Substitutions in a minibinder against a tail assembly chaperone

The starting design is a helical minibinder of 76 residues that lies against its target, a tail assembly chaperone, using helices 1, 3 and 4. None of these binders has been made or tested, so all structures and outcomes are computed predictions.

Target sequence: MSDTNESEKSRSKLYDMVVRGKTYRETLDFEMFGEEVEVVLRPLVDAEFLPITALMQELLDIDEEEAIEQIREAKEEAEKEHGEGAPIDISVFDEDFVLLMQKAAKLGIDGESMGHTQEEVDFMVENMVGGYSVELGGEVLDLAGDIRDAERFRGRGASR

Starting binder sequence: RRVRFFDLFREVRRVRRNDGDEAKIKELSERLIAFAASSPNKAIRAFKLIFAASAVGYDIELGLKVLRLLIETKKE

Folding the sequences together gives this model.
Amino acid sequence: MSDTNESEKSRSKLYDMVVRGKTYRETLDFEMFGEEVEVVLRPLVDAEFLPITALMQELLDIDEEEAIEQIREAKEEAEKEHGEGAPIDISVFDEDFVLLMQKAAKLGIDGESMGHTQEEVDFMVENMVGGYSVELGGEVLDLAGDIRDAERFRGRGASR
Amino acid sequence: RRVRFFDLFREVRRVRRNDGDEAKIKELSERLIAFAASSPNKAIRAFKLIFAASAVGYDIELGLKVLRLLIETKKE
Repeated sequence: MSDTNESEKSRSKLYDMVVRGKTYRETLDFEMFGEEVEVVLRPLVDAEFLPITALMQELLDIDEEEAIEQIREAKEEAEKEHGEGAPIDISVFDEDFVLLMQKAAKLGIDGESMGHTQEEVDFMVENMVGGYSVELGGEVLDLAGDIRDAERFRGRGASR
Repeated sequence: RRVRFFDLFREVRRVRRNDGDEAKIKELSERLIAFAASSPNKAIRAFKLIFAASAVGYDIELGLKVLRLLIETKKE
């Protein structure tokens, strides 16, 4: 309260918008082991977000013809052995994707709001089981990708 | 309050684990794919499609649809 006069000196609208984005927080009711756990997320600044999007695009190094043919062959083989509709596993979660999602989680979980140091956030992300760290990384990136959506701020910042 | 992508992702997996209703799994999976594909940011669309692929791994038709969407996303 004592610093209110300093913070009330004239600031550009650009500065106000930067502060609005930087201080935005979203409390996520995240499910772990059948229970809801509150996780506070922050948006990623460009220096954090853009490198992650660049790495994500590199992970999409898919040979279109080869991948399509492999899926068709897997379907034909499964149907020959087990009949129509036989399941196949087409999971694409590899180590590079997992590590990238964990990087997003470490950056976007707001440990300060939750009473945790960055080292404690890193510990939690690295020691999650059951794929929860990958899901949290996805939630962080979902927030970061949608932060420019004016509807997100219009509905949330104007709550009354 | 609004439905988020990961709410739907977890619902698909929950239905598969608990009752295995193939028709419901297919319906929810189609909605999940559509939700992912509607993301305007290329990298965000890509990772959501990767999550969708893991959720629909049983259904070859939907898996091919996700793969095609991923390839289209790469080419943008």

Binder helix 3 sets I44, F47, I50 and F51 against a largely nonpolar target surface that includes F49, M56, F93, F97 and L141. Alongside, binder R4, R10, R13 and K48 pair with an acidic stretch made of target E135, E139 and D142. Helix 4 runs along the target from L60 to K75. Every substitution is in the binder, and each mutant is built from and compared with the baseline, the best design so far.

1. What does L to I at position 64 do? It is predicted to be tolerated, with no real change, so the starting design remains the baseline. The leucine in helix 4 rests against target I71, whereas isoleucine only grazes it, which suggests that this particular contact contributes little.

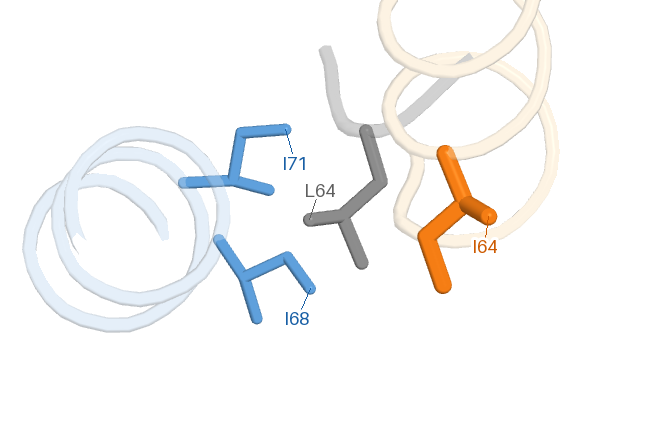
L to I at position 64 beside target I68 and I71, with the old side chain gray, the new one orange and target residues blue. Dashes in these pictures mark polar contacts in a single prediction; some don't hold up in repeat predictions, and the text doesn't count them.

2. How does the binder fare with R to S at position 4, F to Q at position 51 and T to F at position 73? The combination is predicted to be severely damaging, and the mutant cannot be placed reliably on the target. In the baseline, R4 forms a salt bridge with target E139, F51 covers target F93, V134, E135 and G138, and T73 hardly reaches the target. Losing the central ring is a plausible cause, but its share cannot be separated.

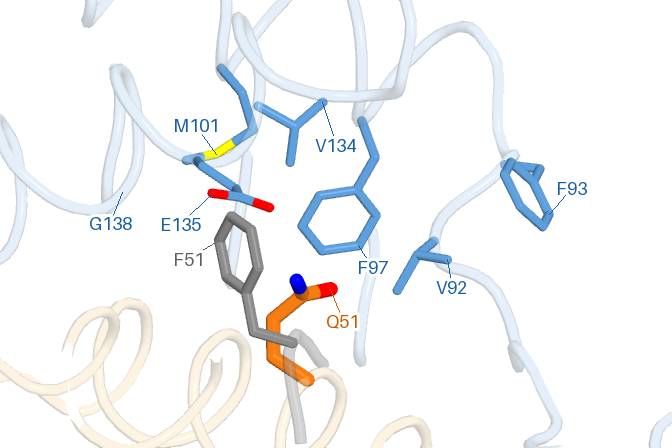
F to Q at position 51 among target F93, F97, V134, E135 and G138.

3. What follows from K to R at position 48 with K to M at position 74? This pair is predicted to be highly damaging. Arginine keeps the salt bridge to target D142 and adds one to D146, but lacks the lysine's packing against D142. Methionine still touches target L60 but cannot pair with D61. Binder R10 also loses target E135, and binder F47 trades target F97 for D142, so scattered losses may outweigh the added charge pair.

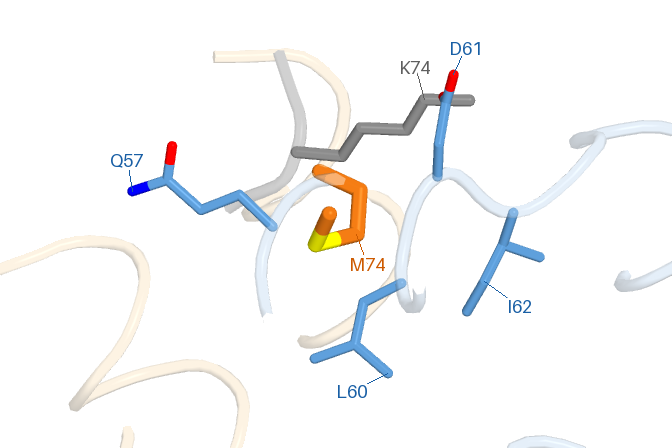
K to M at position 74 near target Q57, L60, D61 and I62.

4. What happens when a loop takes G to I at position 57 and Y to L at position 58? The predicted effect is strongly damaging. Binder G57 skims target I88 and I90, and Y58 leans on target P87, but neither replacement holds a lasting contact. The binder shifts, and its R10, K42 and A43 each lose a partner. Glycine allows backbone shapes that isoleucine resists, which may matter in this loop.

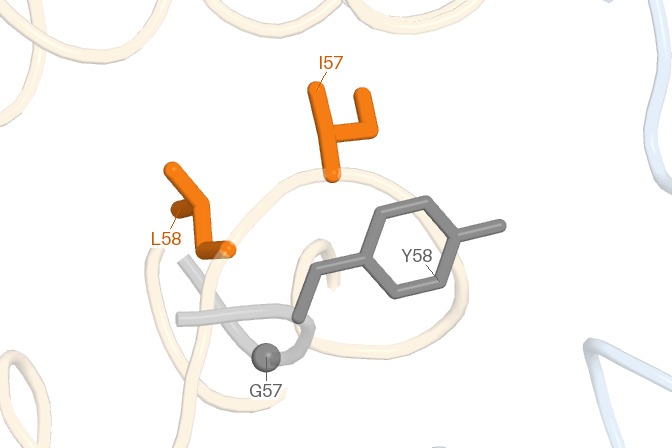
G to I at position 57 and Y to L at position 58, with the earlier binder laid onto the mutant's pose.

5. Consider R to Y at position 10, I to Q at position 60 and K to Y at position 75: what results? The mutant is predicted to be damaging. Y10 only brushes target E135 and E139, where arginine makes salt bridges. Q60 keeps target I88 but lets go of I71 and K75, and the previously free position 75 gains only a faint touch. Lost charge pairing and lost packing could both contribute.

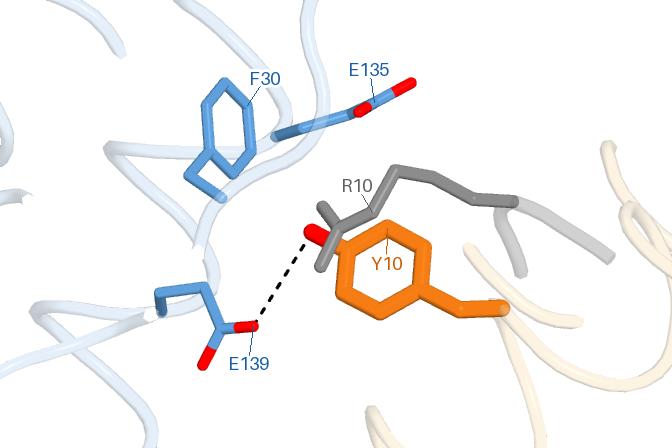
R to Y at position 10 facing target F30, E135 and E139.

6. What is the effect of F to V at position 6, K to D at position 74 and K to I at position 75? Together they are predicted to be severely damaging, and no dependable bound arrangement emerges. Baseline F6 lies over target G138 and E139, while binder K75 has no stable partner. Valine offers less surface than the ring, and aspartate would turn the salt bridge from position 74 to target D61 into a likely repulsion.

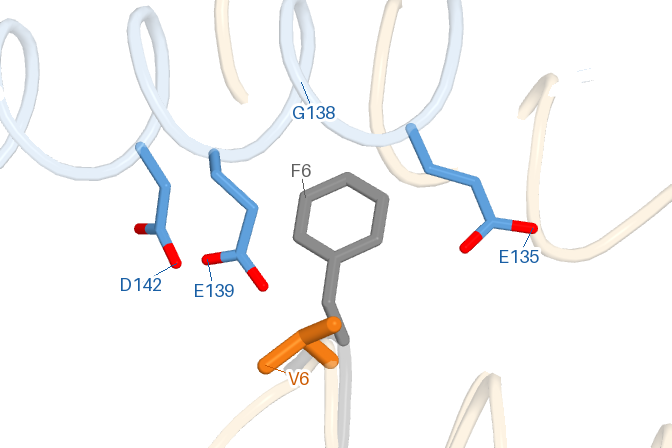
F to V at position 6, laid onto the earlier design's pose, near target E135, G138, E139 and D142.

7. How does helix 4 take I to Q at position 60, L to Y at position 67 and I to M at position 71? The set is predicted to be damaging. Glutamine gives up the isoleucine's contacts with target I71, K75 and I88. Tyrosine keeps target I68 but exchanges A67 and I71 for E64, and methionine meets target E64 as its predecessor does. Poorer coverage of the nonpolar patch around target I71 may be the cost.

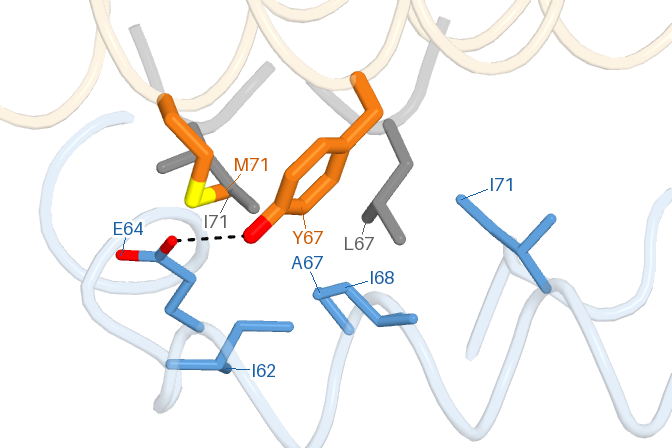
L to Y at position 67 and I to M at position 71 opposite target E64, A67, I68 and I71.

8. What comes of R to Y at position 4, I to F at position 50 and L to Y at position 70? These three are predicted to be damaging. Y4 leaves target E139 and hydrogen bonds to E26. F50 keeps target F93 but swaps V92 and F97 for L60, and Y70 replaces packing on target I62 with a hydrogen bond to the L60 backbone. The binder moves, and its R10 and R13 each lose a salt bridge, which the new contacts apparently fail to repay.

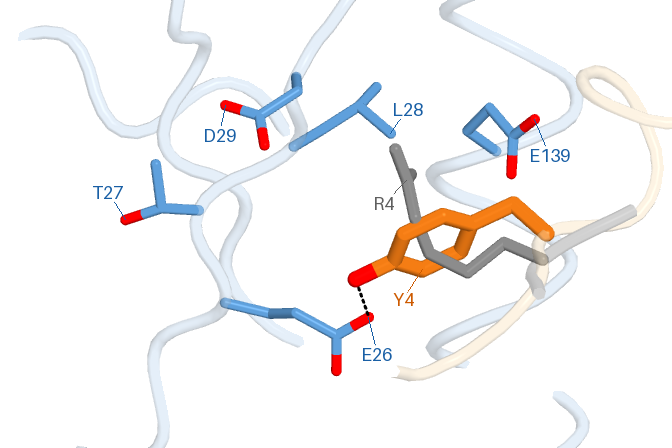
R to Y at position 4 with target E26, L28 and E139.

9. Where do R to P at position 2, I to E at position 60 and G to Q at position 63 lead? This mutant is predicted to be advantageous and becomes the baseline. E60 trades nonpolar contacts for salt bridges with target R72 and K75, while Q63 settles against target I71, which glycine scarcely reaches. Proline removes both a salt bridge to target D146 and a like-charge approach to R152. Better charge matching and the added side chain may both help, though neither is isolated.

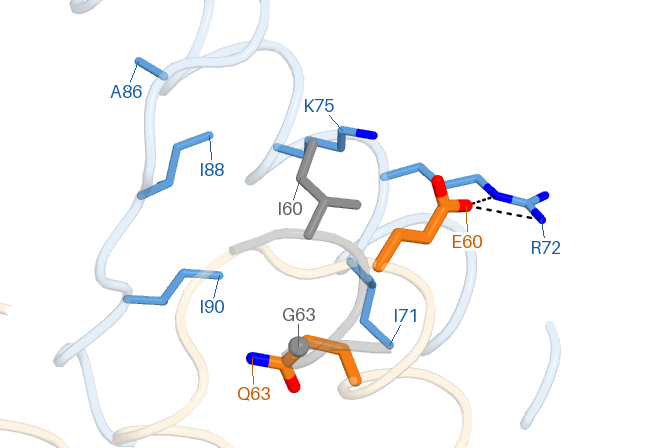
I to E at position 60 and G to Q at position 63 near target I71, R72, K75 and I88.

10. What about I to N at position 44 with I to Y at position 71? The prediction is that they are damaging. Binder I44 fits against target F49, L141 and G145, whereas asparagine offers just a hydrogen bond to the L141 backbone. Tyrosine preserves the contact with target E64, so a polar group in a nonpolar site seems the likelier problem.

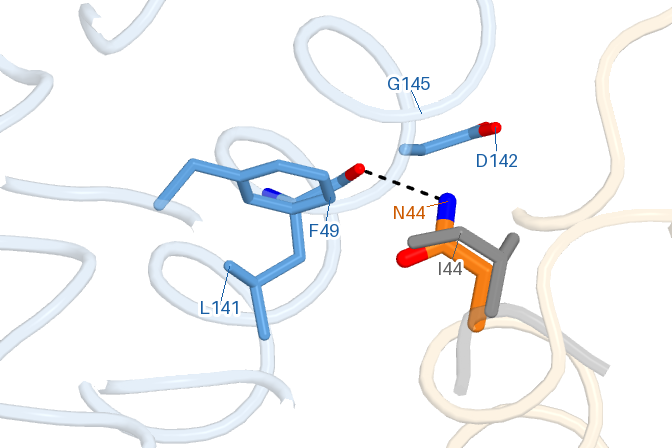
I to N at position 44 among target F49, L141, D142 and G145.

11. How does I to K at position 71 fare alone? Lysine is predicted to be tolerated, making no clear difference, and is not carried forward. Packing against target E64 gives way to a salt bridge with it, and binder R10 regains target E135. An extra charge pair need not be a net gain, perhaps because both charges must shed water to meet.

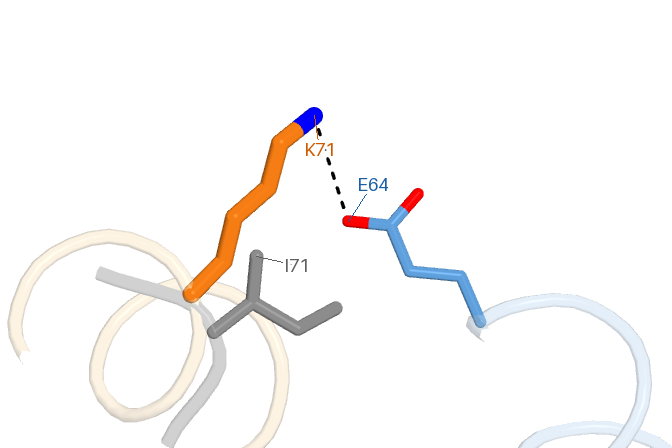
I to K at position 71 next to target E64.

12. What happens with L to I at position 64 and L to I at position 67 together? The pair is predicted to be advantageous, and both enter the baseline. Position 64, by now against target I68, keeps that contact. Position 67 retains target A67 and I71 while exchanging I68 for E64. Since the first substitution changes little in mutant 1, a better fit at position 67 is plausible, although the background differs and the two may cooperate.

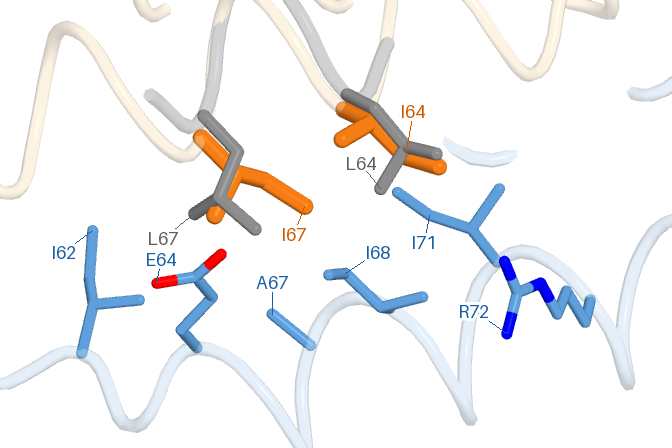
L to I at positions 64 and 67 along target E64, A67, I68 and I71.

13. In the middle of helix 3, what does F to M at position 47 do? Methionine is predicted to be advantageous and joins the baseline. It keeps the ring's contacts with target M56, F97, G138 and L141 and also reaches M101. A flexible nonpolar chain probably follows this pocket more closely than a rigid ring, even though binder A46 loses touch with target M56.

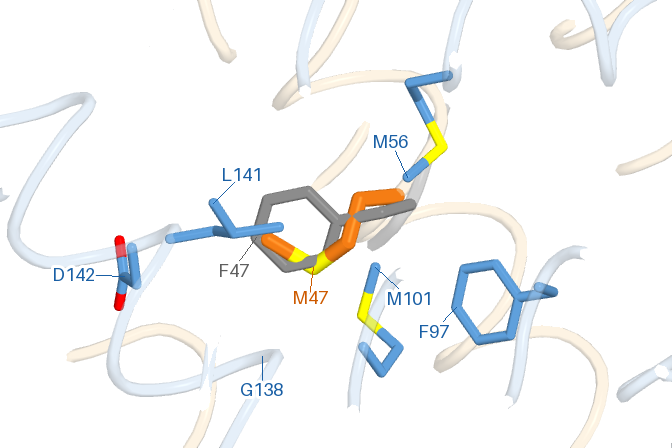
F to M at position 47 surrounded by target M56, F97, M101, G138 and L141.

14. What is the result of Y to L at position 58, K to A at position 65 and I to K at position 71? They are predicted to be tolerated without benefit, leaving the baseline in place. Leucine covers much the same patch as tyrosine, including target K75, I88 and I90. Position 65 stays out of the interface, and K71 again pairs with target E64. This hints that position 57 is the trouble in mutant 4, though the baseline has changed since.

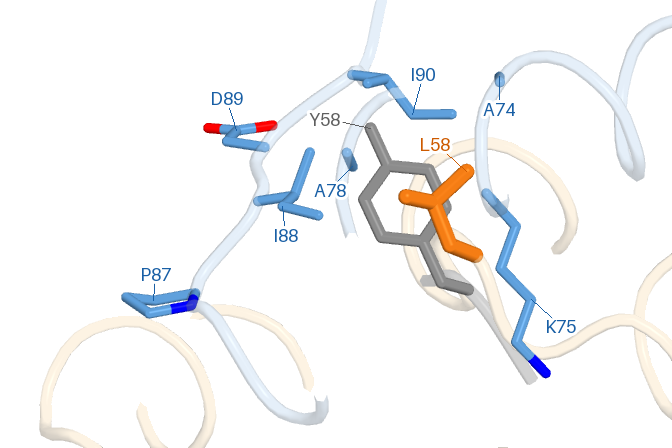
Y to L at position 58 beside target A74, K75, A78, I88 and I90.

15. How does the design respond to F to D at position 6 and K to G at position 48? This mutant is predicted to be severely damaging, and its placement on the target is uncertain. Baseline F6 covers target G138, E139 and D142, and K48 pairs with that same D142. Adding a negative charge and removing a positive one probably repels this acidic stretch, and glycine may also loosen helix 3.

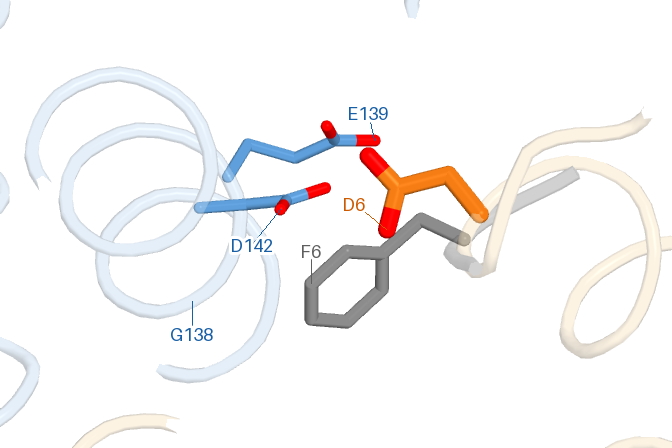
F to D at position 6, laid onto the earlier design's pose, by target G138, E139 and D142.

16. What do N to L at position 41, A to G at position 46 and K to I at position 48 bring? Their joint effect is predicted to be damaging. Position 41 goes from skimming target F49 to resting on G145, but G46 nearly loses target L60 and I48 abandons target D142. Binder R4 and F51 also part from target E139 and F93, respectively. A new salt bridge from binder R17 to target E31 seems too little to compensate.

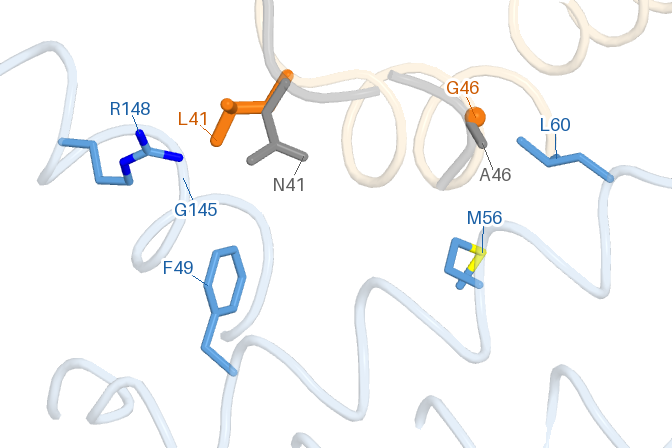
N to L at position 41 and A to G at position 46 near target F49, M56, L60 and G145.

17. And if A to G at position 46 comes with F to N at position 35? The pair is predicted to be tolerated, about level with the baseline, which stays. Position 35, in helix 2, has no lasting target contact in either form, and glycine again draws back from target L60. The harm in mutant 16 therefore more likely stems from position 41 or 48.

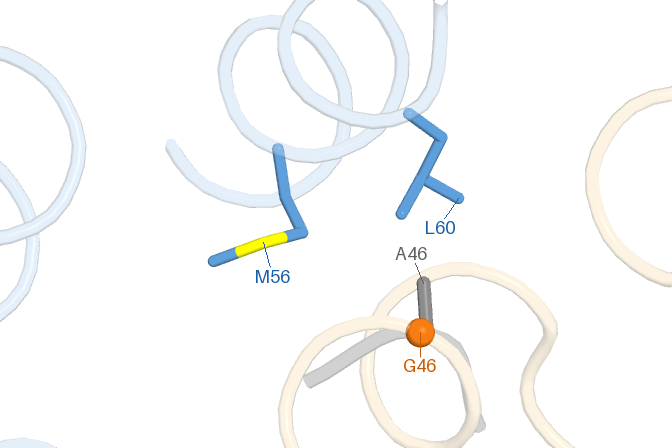
A to G at position 46 beside target M56 and L60.

18. What follows from M to Y at position 47 with Q to G at position 63? The two are predicted to be strongly damaging. Tyrosine hydrogen bonds to the backbone of target G138 and D142 but no longer reaches M101. Glycine leaves target I71 almost untouched, and binder I67 loses that residue too. The hydrogen bonds apparently do not make up for poorer packing at one or both sites.

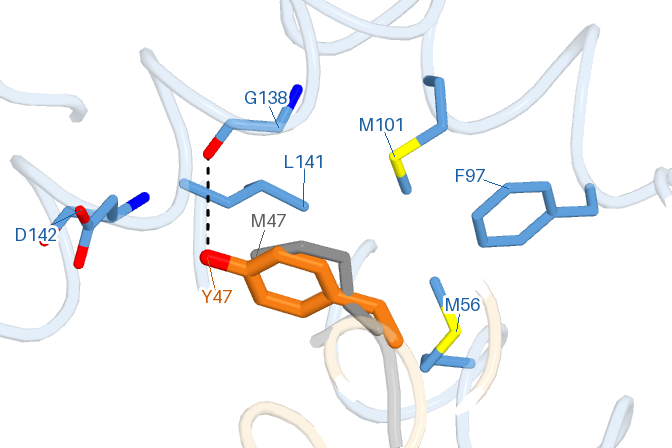
M to Y at position 47 among target M56, F97, M101, G138 and D142.

The best design overall is mutant 13, predicted to be far better than the start. It carries R to P at position 2, F to M at position 47, I to E at position 60, G to Q at position 63, and L to I at positions 64 and 67.

Final binder sequence: RPVRFFDLFREVRRVRRNDGDEAKIKELSERLIAFAASSPNKAIRAMKLIFAASAVGYDEELQIKVIRLLIETKKE

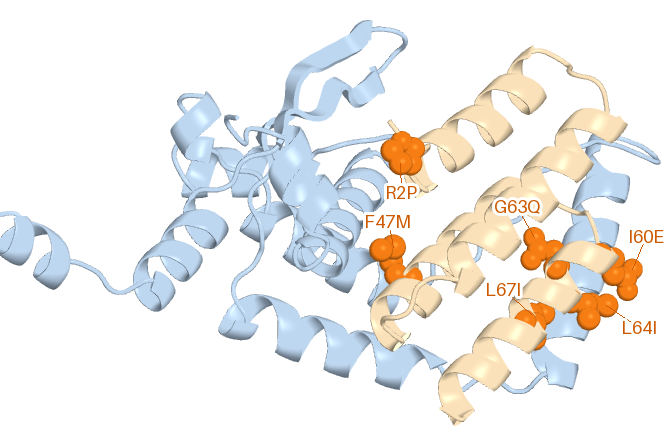
The whole final complex, with the target pale blue, the binder pale orange and side chains that differ from the start as orange spheres.

The predictions favor a nonpolar center on binder helix 3: I44, I50 and F51, with a flexible methionine at position 47 for the pocket lined by target M56, F97 and M101. That methionine is the only gain traced to a single substitution, so the other preferences are largely inferred from combinations. Along target E135, E139 and D142, the favored binder keeps the ring of F6 and the positive charges of R4, R10, R13 and K48.

On helix 4, the predictions favor Q63, I64 and I67 covering target A67, I68 and I71, with L70 and K74 beside target L60, D61 and I62. Binder E60 belongs to an advantageous set, although its salt bridges are not among the final contacts. There is room for leucine at binder position 58, lysine at 71 and glycine at 46. The models disfavor acidic residues facing the target's acidic patches, polar residues in the nonpolar center, larger aromatic side chains at positions 47, 50, 67 and 70, and probably a branched side chain in place of the binder's loop residue G57.